The target is a DUF6916 domain-containing protein from the Telluria group.

Target sequence: MSTVVSYFQARLGAEFLIAGSALSLVLTEVQPTANPCAFALTFQGPATPELEQQTIILERNGDDAIAIFIVPAGCNSAGMLYHAVFNN

Starting nanobody, numbered sequentially along the chain: ELQLVESGGGLVQAGGSLTVSCAASGFTSRIEVMGWSRQAPGKERELVAAILRNGITYYADTVKGRFTISRDNAKNTLYLQMNSLKPEDTAMYYCAASLNPQTFSLFSGSAYWGQGTQVTVSG

Predicted structure:
């Protein structure tokens, strides 16, 4: 089992800071695949600002920083949703 | 082949400033992330700062407000300006680069590394 997917599974509902900003994203979904190196994440962001497709750096106390490519994936009553896919 | 060469290390008194540089050559247009890690004797290497192609920066908590990372794309050179240096900043400083725009750990696996430059901070 990939330690990367397990890292995120253990942190469902956790808040990740976007480095260089005051913004945070909340991890709301981890969608594993049959390939343990490939999985998808859904992050809940605020309604504003709306982030464009880009690579960001996520940080969380005590954890290594993560470079992640996010794509806007619609919105809900809490704000914007973003998807990220790991193919490592 | 991507190659990284650090320079600018040396001895500095506590409270002082120092800039280390990293010259990149080879496939430099393909670099997505560059950064600095450091390793003190008897300790594990730790990420200090990183900069993405799009200009987003990251700093470890231990250096925020004191260190500034920057990149000169025309010269393919990465800089780390270190201010208010402390004895605990003493370490070998390594330049790193990754061609991967998304990684679980910024400089692991297939990252490229320099040979390092020593920074020594005396009280």
């Amino acid at each position: 089992m990939s330690t990367v997917v397990s890292y995120f599974q253990a942190r469902l509902g956790a808040e990740f800071l976007i480095a260089g900003s005051a913004l945070s994203l909340v991890l709301t979904e981890v969608q594993p695949t049959a390939n343990p190196c490939a999985f998808a994440l859904t992050f809940q962001g605020p309604a504003t600002p709306e982030l464009e497709q880009q690579t960001i750096i996520l940080e969380r106390n005590g954890d290594d920083a993560i470079a992640i490519f996010i794509v806007p994936a619609g919105c809900n009553s809490a704000g914007m949703l973003y998807h990220a896919v790991f193919n490592n | 082949e991507l190659q990284l060469v650090e320079s600018g290390g040396g001895l500095v008194q506590a409270g002082g400033s120092l800039t280390v540089s990293c010259a990149a050559s080879g496939f430099t247009s393909r670099i997505e992330v560059m950064g600095w890690s450091r390793q003190a004797p008897g300790k594990e290497r730790e990420l200090v700062a990183a900069i993405l192609r799009n200009g987003i920066t990251y700093y470890a908590d231990t250096v925020k407000g004191r260190f500034t990372i920057s990149r000169d794309n025309a010269k393919n050179t990465l800089y780390l300006q270190m201010n208010s240096l402390k004895p605990e900043d003493t370490a070998m400083y390594y330049c790193a680069a990754s061609l991967n725009p998304q990684t679980f750990s910024l400089f692991s696996g297939s990252a490229y590394w320099g040979q390092g430059t020593q920074v020594t901070v005396s009280g």

Every structure described here, like every gain, loss or tie in binding, is a computational estimate rather than a measurement.

Problem: The binder's Gly109, in CDR3, has no steady contact with the target. Is Gly109Asp a neutral change for binding?

Solution: Yes, it is predicted to be about neutral. The aspartate finds no lasting partner either, which probably explains why the added charge matters little. The starting design remains the parent sequence, the best so far and the basis for the next variant.

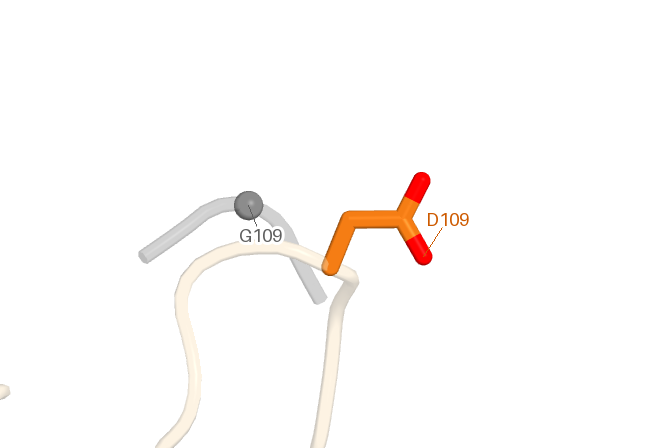
Gly109Asp, with the old residue in gray and the new in orange; target residues, blue in these close-ups, are too distant to appear. The close-ups each come from a single predicted structure, whose polar contacts are dashed; some don't hold up in repeat predictions, and the text doesn't count them.

Problem: Gln102 in CDR3 rests against the target's Ile68 and Phe86 and hydrogen-bonds to the backbone of its Phe69 and Val85. Does Gln102Gly make a better or a worse binder?

Solution: A worse one, by prediction, with no reliable placement on the target. Glycine has no side chain, so it presumably gives up both the packing and the amide's hydrogen bonds.

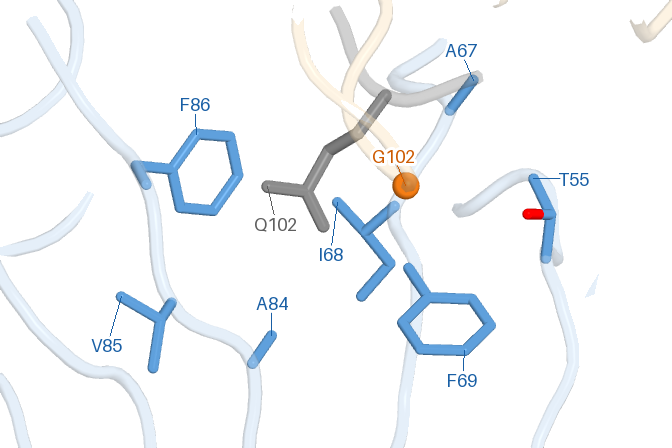
Gln102Gly beside target residues including Ile68, Phe69, Val85 and Phe86.

Problem: Phe104 in CDR3 sits against a hydrophobic patch formed by the target's Val4, Tyr7 and Phe8, on a helix, and Ile66, on a strand. What verdict would you give Phe104Asn?

Solution: Unfavourable; predicted binding goes down, and the bound arrangement is uncertain. A short, polar amide is probably poor cover for such a greasy surface.

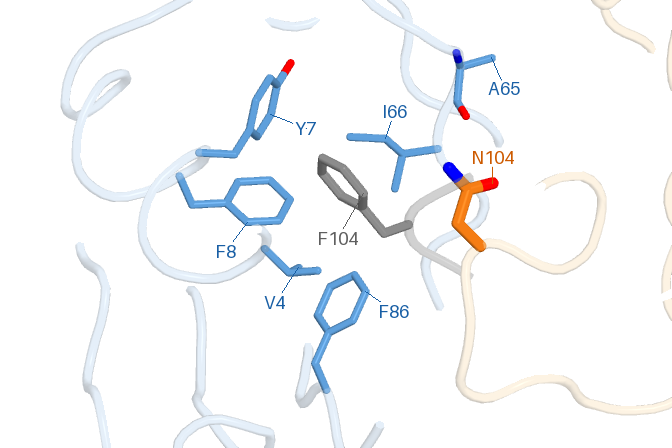
Phe104Asn, overlaid on the parent's pose, near target Val4, Tyr7, Phe8 and Ile66.

Problem: Tyr58 in CDR2 lies across the target's Ala19, Ile57, Glu59 and Ala65. Is Tyr58Val deleterious to binding?

Solution: Yes, it is predicted to be. No dependable complex emerges, but a short, branched valine seems unlikely to span the surface that the ring covers.

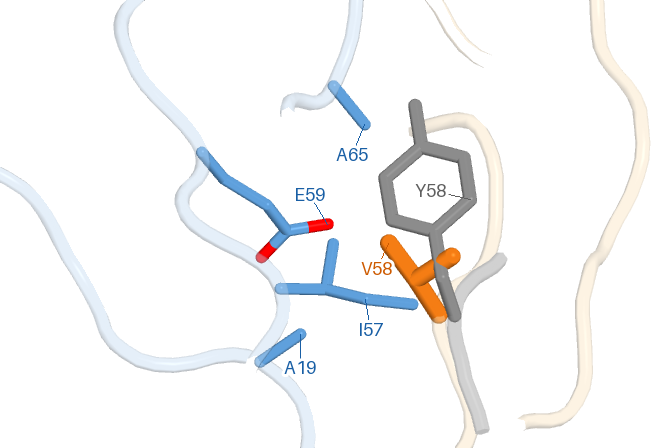
Tyr58Val with target Ala19, Ile57, Glu59 and Ala65.

Problem: The binder's Ile56, in CDR2, touches a target residue that is also Ile56. Is Ile56Val neutral as far as binding goes?

Solution: Yes, computed binding stays about level. Valine, one carbon smaller, loses that contact and only grazes the target's Ala19, suggesting that the original contact contributes little. The replacement is not kept.

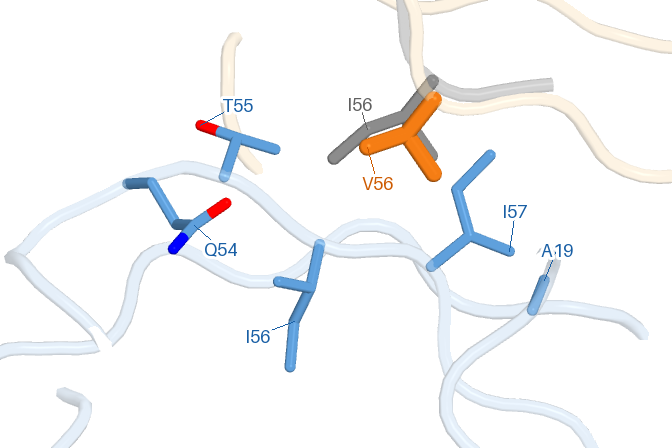
Ile56Val near target Ala19 and the stretch from Gln54 to Ile57.

Problem: The binder's Phe104 meets the target's Val4, Tyr7, Phe8 and Ile66 with a bare ring. Would you expect a better or a worse binder from Phe104Tyr, which adds a hydroxyl?

Solution: The prediction is a worse binder, with no clear docking position. The hydroxyl may crowd the patch, or be costly to bury without a partner.

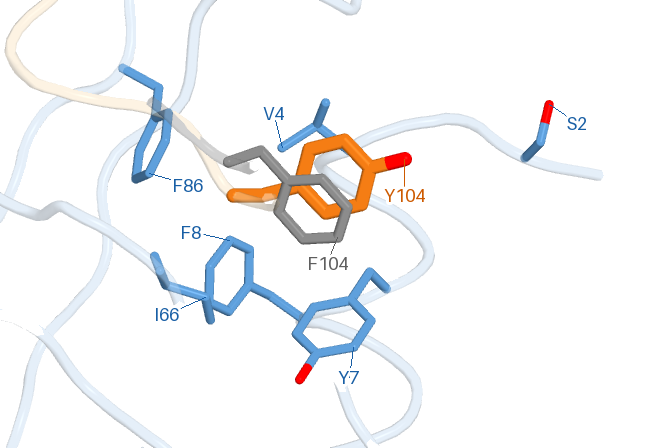
Phe104Tyr among target residues including Val4, Tyr7, Phe8, Ile66 and Phe86.

Problem: Tyr58Ala leaves only a methyl group where the binder's ring contacts the target's Ala19, Ile57, Glu59 and Ala65. What is your verdict?

Solution: Unfavourable; modelled binding falls, and the variant cannot be placed with confidence. As with valine, lost reach is the likely cause.

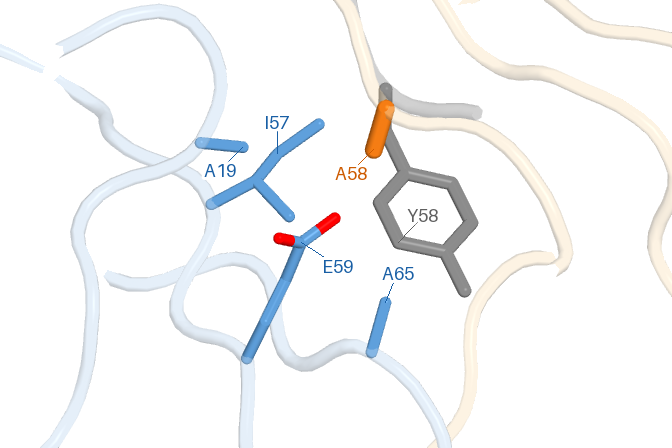
Tyr58Ala with target Ala19, Ile57, Glu59 and Ala65.

Problem: Thr103 in CDR3 shares a backbone-to-backbone hydrogen bond with the target's Ala67. Does Thr103Ile harm binding?

Solution: Yes, predicted binding weakens, and the pose is unresolved. The contacts do not explain this, since isoleucine offers the same backbone groups.

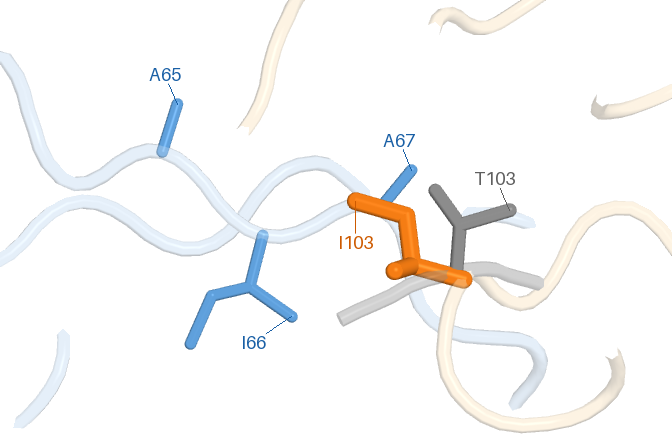
Thr103Ile alongside target Ala65, Ile66 and Ala67.

Problem: Phe104Met puts a flexible thioether chain where the binder's ring meets the target's Val4, Tyr7, Phe8 and Ile66. Is this a neutral change?

Solution: No, it is predicted to be beneficial. Methionine keeps those contacts and also reaches the target's Phe86. It brings no strongly polar group, unlike asparagine or tyrosine, and probably follows the patch's contours better than a rigid ring does. This variant becomes the parent sequence.

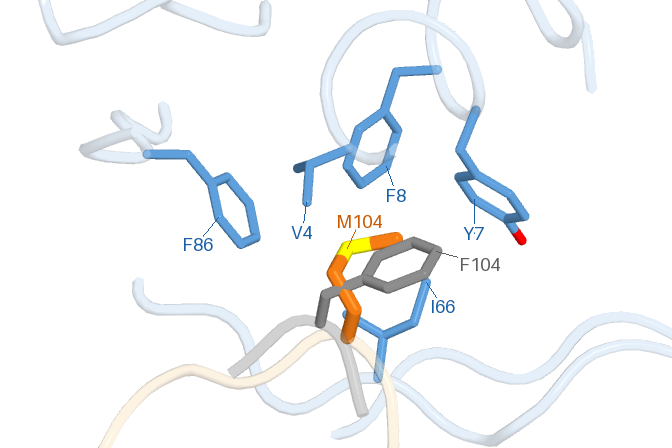
Phe104Met with target Val4, Tyr7, Phe8, Ile66 and Phe86.

Problem: The binder's Thr103 still pairs with the backbone of the target's Ala67. With Met104 next door, does Thr103Ile give a better or a worse binder?

Solution: A far worse one than the new parent sequence, by prediction, and again without a trustworthy pose. Threonine's hydroxyl or smaller size may help the loop hold its shape, though the contacts do not show this.

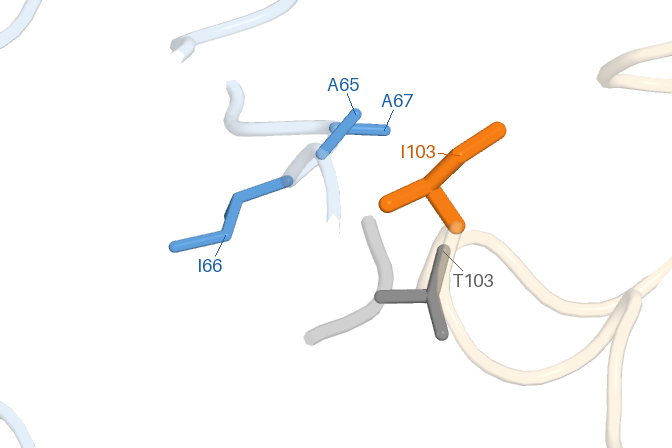
Thr103Ile, overlaid on the parent's pose, beside target Ala65, Ile66 and Ala67.

Problem: Leu106 in CDR3 leans on the target's Ala65 and Ala67. How would you judge Leu106Phe?

Solution: Strongly unfavourable; computed binding drops steeply, and the binder's position becomes uncertain. Small alanines let a neighbour approach the target's backbone closely, so there may be too little room for a broad ring.

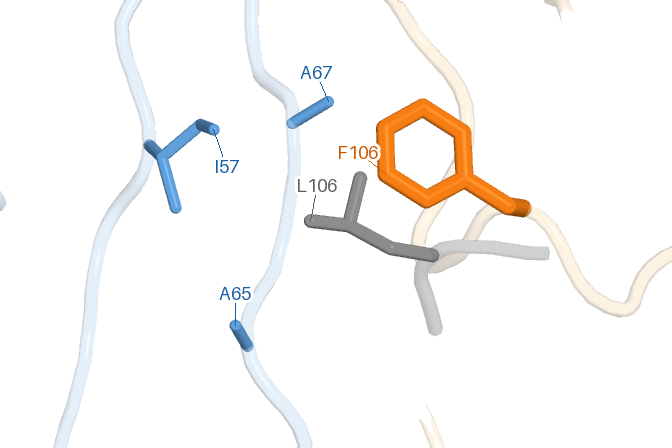
Leu106Phe near target Ile57, Ala65 and Ala67.

Problem: The binder's Tyr58 touches the target's acidic Glu59 as well as Ala19, Ile57 and Ala65. Is Tyr58Lys deleterious?

Solution: Yes, predicted binding declines. Lysine reaches the same residues and forms a salt bridge with Glu59, but the binder's framework Lys64 loses its own bridge to that glutamate. A like-charge approach between binder Asp61 and Glu59 also disappears. The likely net effect is to trade one salt bridge for another while sacrificing the ring's broad packing surface.

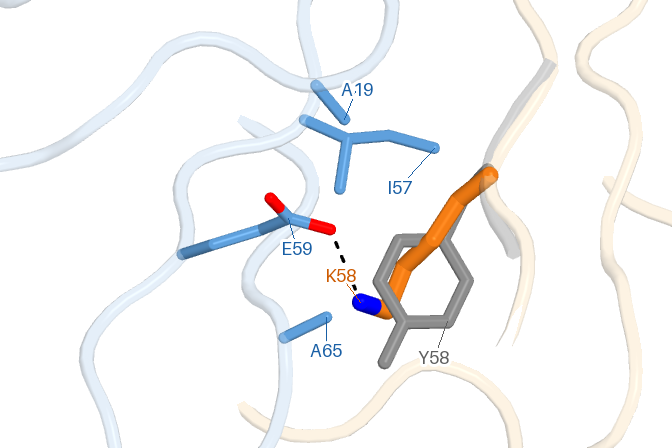
Tyr58Lys with target Ala19, Ile57, Glu59 and Ala65.

Problem: The binder's Gln102 fits against the target's Ile68 and Phe86 while bonding to the backbone of Phe69 and Val85. Does Gln102Trp leave binding unchanged?

Solution: No, it is predicted to be highly detrimental, and no convincing complex results. The bulky indole probably cannot fit the space or reproduce an amide's ability to both donate and accept hydrogen bonds.

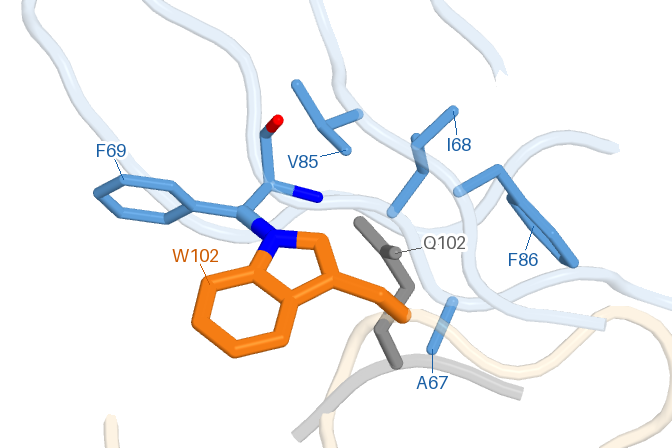
Gln102Trp with target Ala67, Ile68, Phe69, Val85 and Phe86.

Problem: Gln102Asn keeps the amide but shortens the binder side chain that lies by the target's Ile68, Phe69, Val85 and Phe86. Is the result a better or a worse binder?

Solution: Worse, according to the prediction, with the bound geometry left in doubt. One methylene less may leave the amide short of the target's backbone. Together with glycine and tryptophan, this suggests that length and chemistry both matter here.

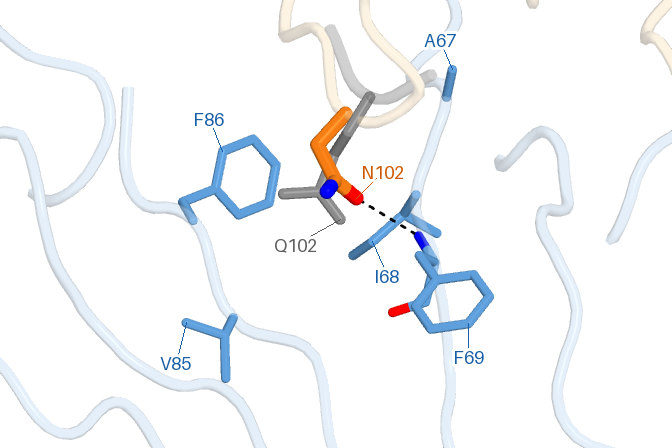
Gln102Asn with target Ala67, Ile68, Phe69, Val85 and Phe86.

Problem: Ile56Tyr places an aromatic ring where the binder's isoleucine touches the target's Ile56. What verdict does it earn?

Solution: Very unfavourable; expected binding falls sharply, with no well-defined placement. Since valine is tolerated, this position may have room to shrink but little room to grow.

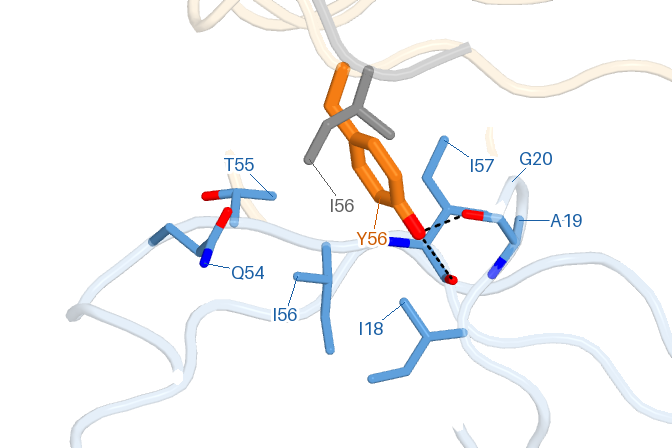
Ile56Tyr near target Ile18 to Gly20 and Gln54 to Ile57.

Problem: Leu52 in CDR2 lies along a target strand at Thr55, Ile56 and Ile57. Is Leu52Thr deleterious to binding?

Solution: No, it brings a large predicted gain and joins the parent sequence. Threonine touches the same residues, while contacts change elsewhere. The binder's Glu32, in CDR1, gains a hydrogen bond to target Thr55. Binder Asn54 trades its bond with the Thr55 backbone for one with target Glu52, and settles against target Gln54. Binder Asp61 no longer sits near the like-charged target Glu59, and binder Gln102 loses its packing against target Ile68. The smaller side chain plausibly lets the nanobody reseat itself with its polar groups better matched.

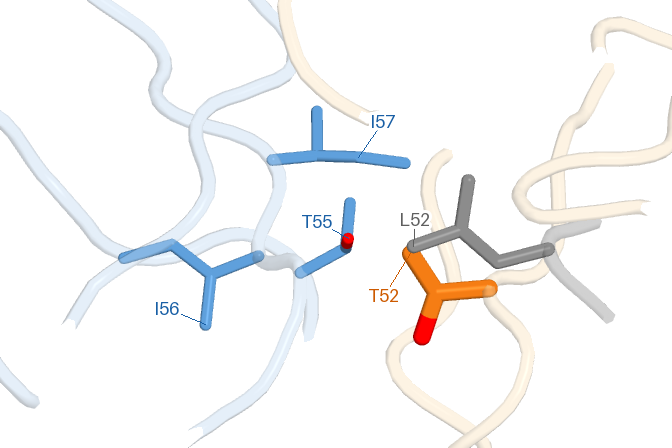
Leu52Thr against target Thr55, Ile56 and Ile57.

The best design overall is Leu52Thr + Phe104Met, which has a confidently modelled interface and is predicted to bind far better than the starting nanobody.

Final sequence: ELQLVESGGGLVQAGGSLTVSCAASGFTSRIEVMGWSRQAPGKERELVAAITRNGITYYADTVKGRFTISRDNAKNTLYLQMNSLKPEDTAMYYCAASLNPQTMSLFSGSAYWGQGTQVTVSG

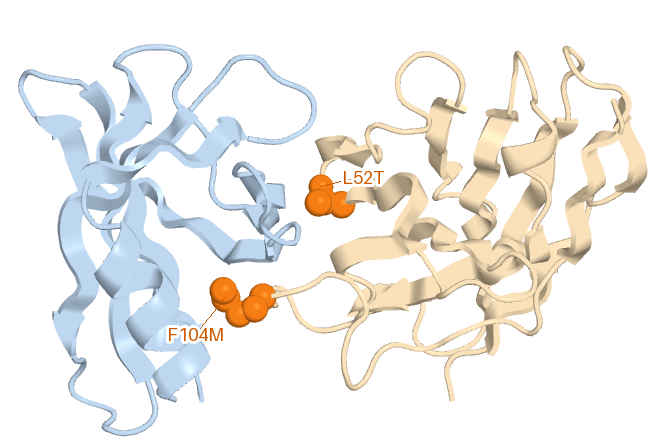
The whole final complex, with the target in pale blue, the binder in pale orange, and the Leu52Thr and Phe104Met side chains as orange spheres.

For this target, the predictions favour a binder that combines backbone pairing with closely sized side chains in CDR3 and CDR2. In the final model, the binder's Pro101, Thr103 and Leu106 form backbone hydrogen bonds along the target's Ala65 to Phe69 stretch. Binder position 104 does best with a flexible, nonpolar methionine against the helix and Phe86. Position 102 favours glutamine, apparently for an amide that reaches the target's backbone. Threonine is preferred to isoleucine at 103, and leucine to phenylalanine at 106.

In CDR2, the predictions favour a compact threonine at 52, a modest aliphatic residue at 56 and tyrosine's broad ring at 58, leaving framework Lys64 to pair with the target's Glu59. They argue against aromatic bulk at 56, 102 and 106, polar groups at 104, and shorter side chains at 58 and 102. They also caution against a new salt bridge that merely displaces an existing one.